The target is 5'-deoxynucleotidase YfbR from Enterobacterales, an enzyme that removes the phosphate from deoxynucleoside 5'-monophosphates; the sequence below may be only one domain of it.

Target sequence: MMACIATYTNRRFNYIDVSEEDITLGDIAQGLSDECRFAGQIAHFYSVAQHAVYVSYLVPQEYALEALLHDATEAYCKDLPTPLKALLPEYKKIENRIDEVIRKKFNLPAEMSEVVNYADLVMLATERQFFALDRDNKWPILEGIPETDLIAISYVSPTKAKYLFIERYKELTGKEINYDAEIKIIDISPGGVYGRIYNDRVERKYGDGETINTSPVINYPTYQSDGFIKTINSVYRIIV

The binder is a nanobody of 112 residues, numbered here straight along the chain rather than by an antibody scheme. The site is a patch where target helices meet neighbouring loops. In the starting model, W33 in CDR1 made a backbone hydrogen bond to target E114 and lay against E114, Y118, L121 and I145. In CDR2, T50, V52, S53, Y55 and Y57 covered parts of V59, P60, E114, V115, Y118 and P146. From the framework, E44 formed a salt bridge with target K138, and W47 sat on G144 and P146. All structures and changes in binding described here were computed, not measured.

Starting binder: EVQLVESGGGLVQAGGSLRLSCVASGITIDKAWMAWYRQPPGNERDWVATIVSDYLYYADSVKGRFTVSRDNAKNTLYLQMNSLEPEDTATYYCWDNKNKIWGQGTLVTVSS

The first round tested A32->K in CDR1. The binder's A32 was a small side chain with only slight contact with target E114. In terms of binding the target, the mutation was predicted to make the binder superior to the running best, so it was carried forward. K32 now lay against E114 and formed a salt bridge with it, while binder K98 gained a salt bridge with E111 and contact with E114. The likely reason is charge: a lysine suits an acidic part of the target.

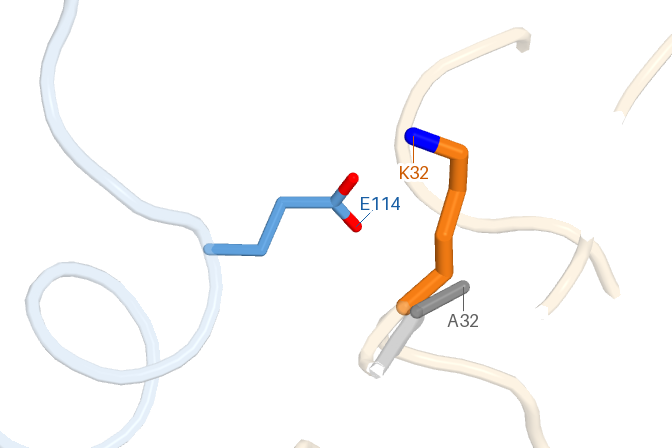
A32->K in the binder, with the old side chain in gray, the new one in orange and target residue E114 in blue. In every panel, a dashed line is a polar contact in that particular model; some don't hold up in repeat predictions, and the text doesn't count them.

The next round took S53->G in CDR2. S53 rested against target V115. If tested, the mutation should come out far behind the running best, according to the prediction, and it was dropped. The variant had no reliable modelled pose, so its contacts could not be read. Glycine has no side chain to replace the serine's contact with V115, which may be part of the cost.

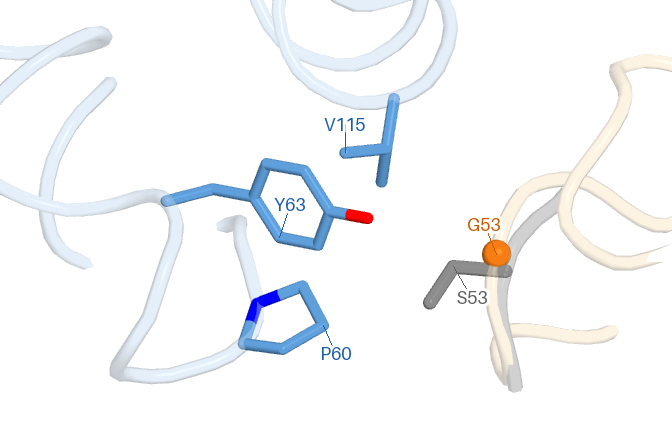
S53->G laid onto the earlier design's pose, with target residues P60, Y63 and V115.

V52->I followed, also in CDR2. V52 sat against target V115 and Y118. Compared with the running best, the mutation produced much looser predicted binding and was not kept. I52 touched E114 as well as V115 and Y118, and W33 gained N117, but K32 lost its contact and salt bridge with E114, and S53 lost V115. The extra bulk of isoleucine may have been poorly tolerated here, despite the added local contacts.

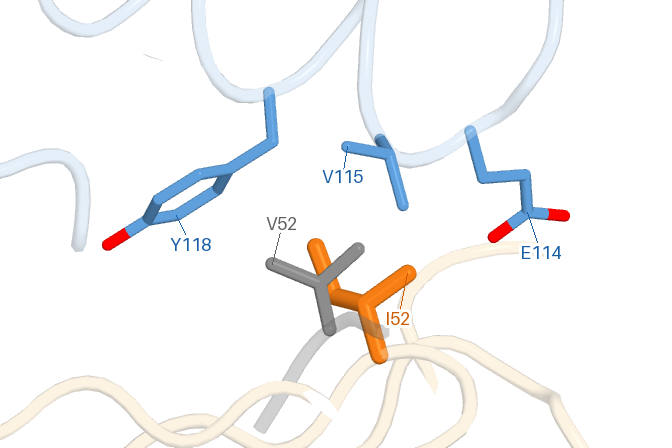
V52->I in the binder, beside target residues E114, V115 and Y118.

K98->R came next, in CDR3. K98 held a salt bridge with target E111 and also lay against E114. The call for this mutation was that predicted binding went down, and the running best stayed as it was. R98 kept the salt bridge with E111 but lost the contact with E114, and K32 lost its own salt bridge there. Since both side chains are positively charged, charge alone does not explain the drop; the larger arginine head group may have suited the site less well.

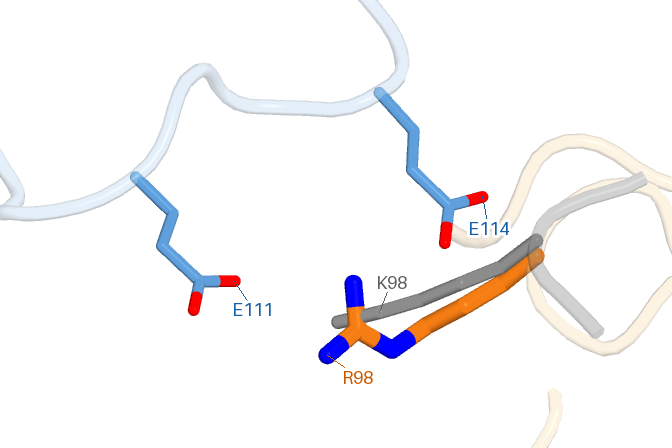
K98->R in the binder, beside target residues E111 and E114.

The following round changed T50->Y in CDR2. T50 was a compact side chain resting against target Y118. The predicted effect was strongly unfavorable for binding, and the mutation was set aside. No dependable pose came out of the modelling, so there were no new contacts to compare. Tyrosine is much larger than threonine, and lack of room is a plausible reason.

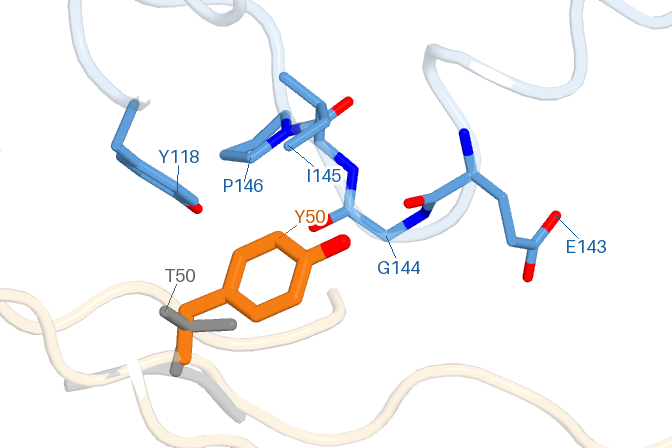
T50->Y laid onto the earlier design's pose, with target residues Y118, E143, G144, I145 and P146.

T50->S tested the same position with a smaller residue, again replacing the threonine that rested against target Y118. Predicted binding after the mutation was far weaker, and T50 was retained. S50 made only marginal contact with Y118 and G144. Elsewhere, K32 lost its contact and salt bridge with E114, and S53 lost V115. Serine lacks threonine's methyl group, so less nonpolar surface was available to meet Y118, which may have contributed.

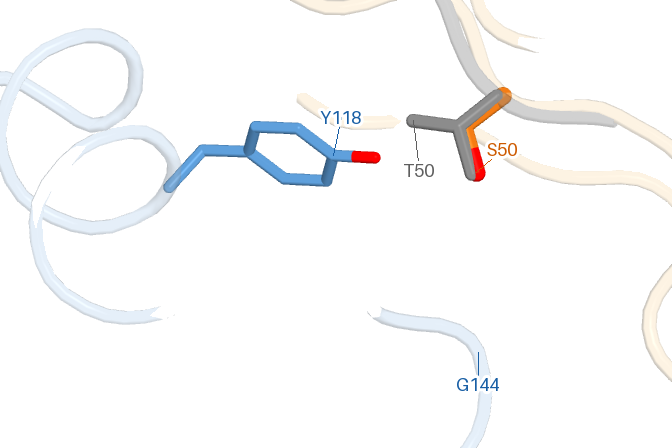
T50->S in the binder, beside target residues Y118 and G144.

Attention returned to CDR1 with K32->H. K32 lay against target E114 and formed a salt bridge with it. In terms of binding the target, the mutation presumably made the binder inferior to the running best, and it was not adopted. H32 had no lasting contact with the target, and K98 lost its salt bridge with E111. Histidine is mostly uncharged near neutral pH, so it is probably a weaker partner for the glutamate than lysine.

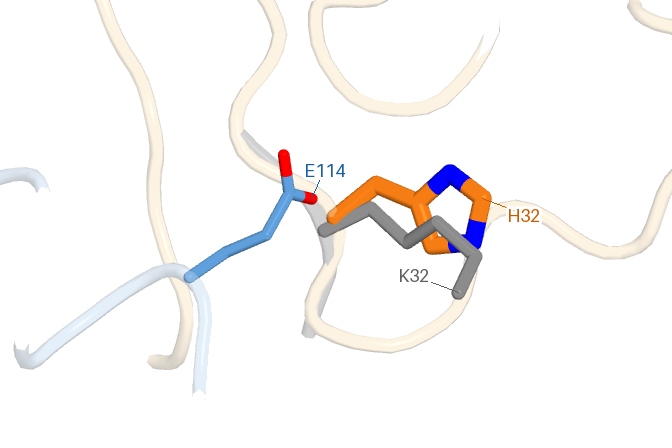
K32->H in the binder, beside target residue E114.

T50->Q brought a longer polar side chain to the CDR2 position that touched target Y118. If tested, it should come out far behind the running best, by the prediction, and it was rejected. The model gave no trustworthy pose, so the contacts cannot explain the result. Glutamine is longer than threonine, and its size may again have been the problem.

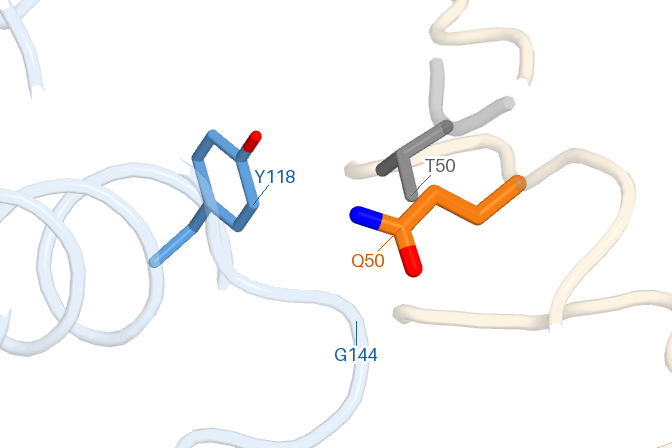
T50->Q in the binder, beside target residues Y118 and G144.

V52->L kept a nonpolar side chain at the CDR2 position facing target V115 and Y118. Compared with the running best, it produced much looser predicted binding, and V52 stayed. The pose was too uncertain to assign new contacts. Leucine, like isoleucine, is larger than valine, so limited space is a reasonable inference.

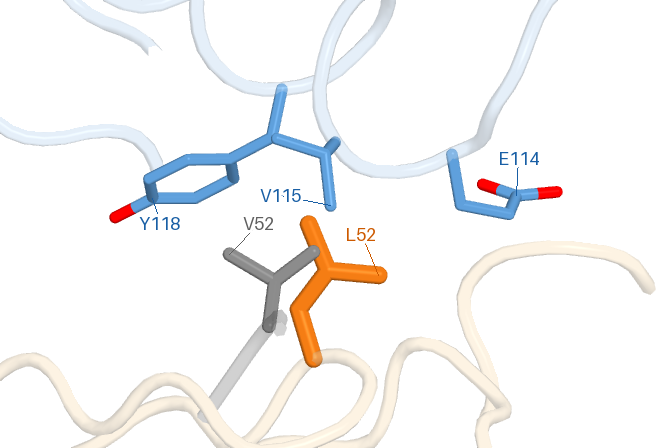
V52->L in the binder, beside target residues E114, V115 and Y118.

Y57->T moved to the far end of CDR2. Y57 lay against target Y118 and P146. The call was that predicted binding went down, and the mutation was not carried forward. T57 hydrogen-bonded to Y118 and still touched P146. W33 gained N117, and Y55 gained V115 and a hydrogen bond to the backbone of L58, but W47 lost P146 and T50 lost Y118. Losing the broad aromatic ring probably cost more than the new contacts returned.

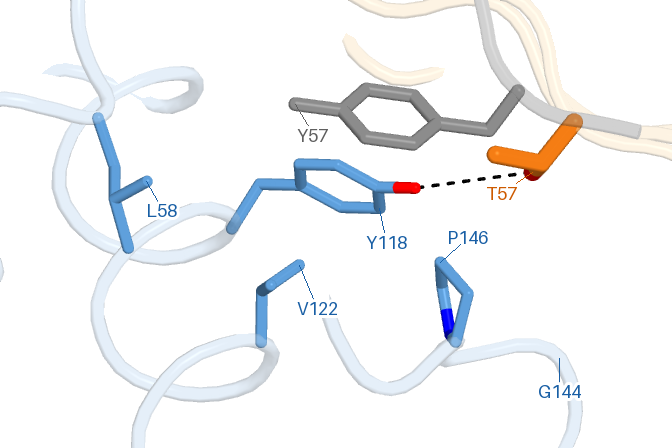
Y57->T in the binder, beside target residues L58, Y118, V122, G144 and P146.

Y55->L was tried next in CDR2. The side chain of Y55 hydrogen-bonded to the backbone of target V59 and lay against V59 and P60. The predicted effect was favorable for binding, and the mutation joined A32->K in the running best. L55 gave up the hydrogen bond and the contact with V59, kept P60 and reached V115. Y57 gained V122, while W33 lost its side-chain contact with E114. A compact nonpolar side chain probably suits the surface formed by P60 and V115.

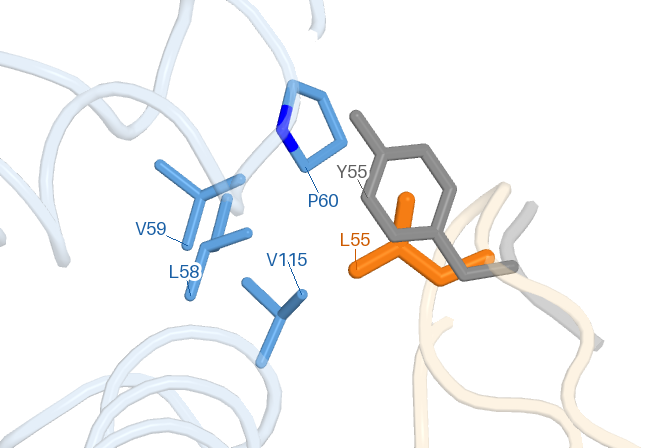
Y55->L in the binder, beside target residues L58, V59, P60 and V115.

With L55 in place, Y57->F removed only a hydroxyl group. Y57 was then touching target Y118, V122 and P146. Predicted binding after the mutation was about the same, and Y57 was kept. F57 still met Y118 and P146 but lost V122. The ring seems to matter more here than the hydroxyl.

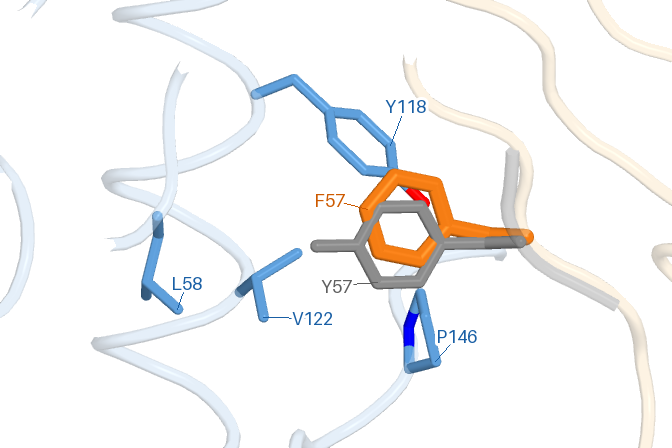
Y57->F in the binder, beside target residues L58, Y118, V122 and P146.

D54->Q changed a CDR2 residue that only grazed target P60. In terms of binding the target, it presumably made the binder on par with the running best, and D54 was retained. Q54 made fuller contact with P60, but K31 in CDR1 lost its salt bridge with target E62. These changes may have roughly cancelled out.

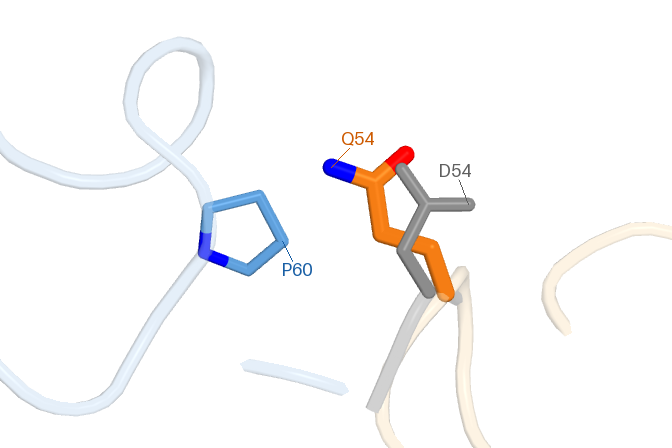
D54->Q in the binder, beside target residue P60.

L55->F put an aromatic ring back at position 55, where L55 lay against target P60 and V115. If tested, it should come out far behind the running best, the prediction said, so L55 stayed. F55 touched L58, V59, P60 and V115, and W33 regained E114, but V52 lost E114 and Y57 lost V122. The gains at position 55 do not explain so large a drop; a bulky ring may simply fit less well than leucine.

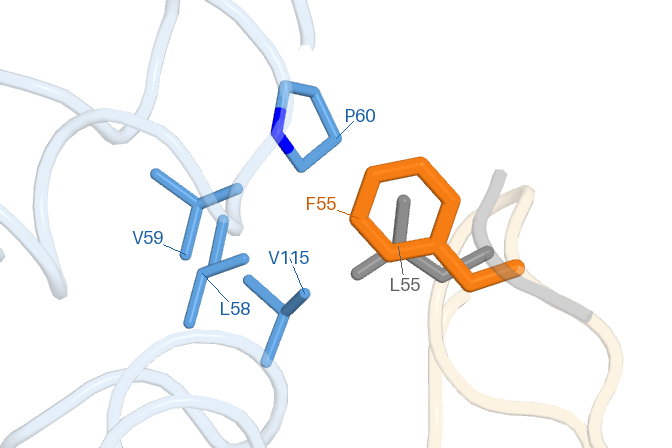
L55->F in the binder, beside target residues L58, V59, P60 and V115.

V52->L was then repeated, this time with L55 present. V52 now lay against target E114, V115 and Y118. Compared with the running best, the mutation again produced much looser predicted binding and was turned down. There was again no reliable pose to read. The result fits the earlier inference that a side chain larger than valine is hard to accommodate.

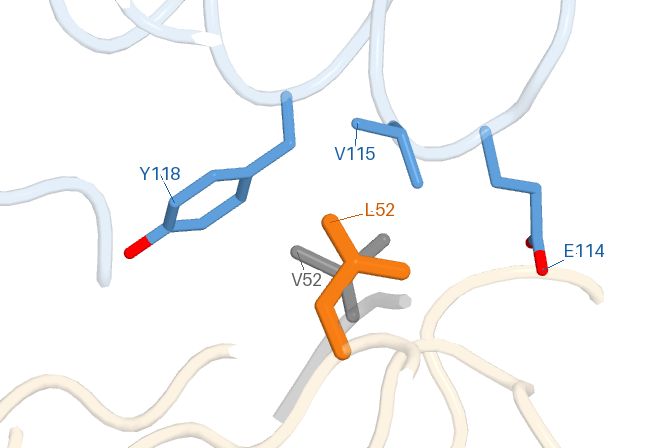
V52->L in the binder that carries L55, beside target residues E114, V115 and Y118.

The overall best was therefore the design carrying A32->K and Y55->L, with predicted binding far better than that of the start.

Final binder: EVQLVESGGGLVQAGGSLRLSCVASGITIDKKWMAWYRQPPGNERDWVATIVSDLLYYADSVKGRFTVSRDNAKNTLYLQMNSLEPEDTATYYCWDNKNKIWGQGTLVTVSS

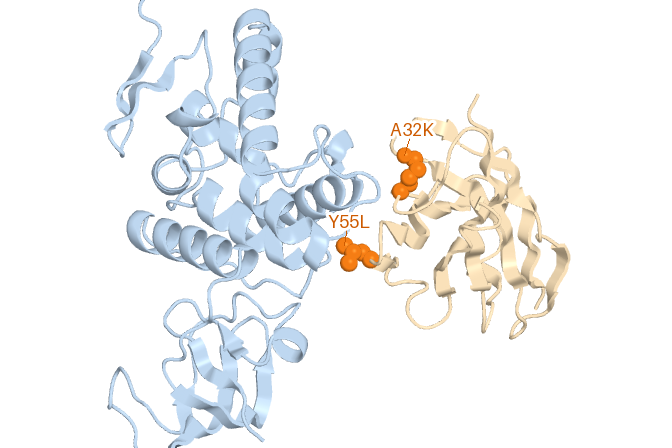
The whole final complex, with the target in pale blue, the binder in pale orange, and K32 and L55 as orange spheres.

For this target, the predictions favor positive charge facing the acidic residues E62, E111 and E114. Lysine did better than alanine or histidine at position 32, and better than arginine at 98. In the final model, K31 also pairs with E62, though K31 itself was never varied.

The middle of CDR2 appears to need close-fitting side chains. Position 50 favored threonine over serine, tyrosine and glutamine, so both smaller and larger replacements are best avoided. Position 52 favored valine over isoleucine and leucine, and position 53 favored serine over glycine. Position 55 favored leucine over either aromatic residue tried, facing P60 and V115. Position 57 wants an aromatic ring against Y118 and P146, with tyrosine and phenylalanine about equal. Position 54 accepted aspartate or glutamine.

W33, W47 and E44 hold contacts in the final model, but none was mutated, so their importance is only inferred. A count of contacts is also a poor guide by itself: V52->I and L55->F both touched more of the target at the mutated position, yet were predicted to bind much less well.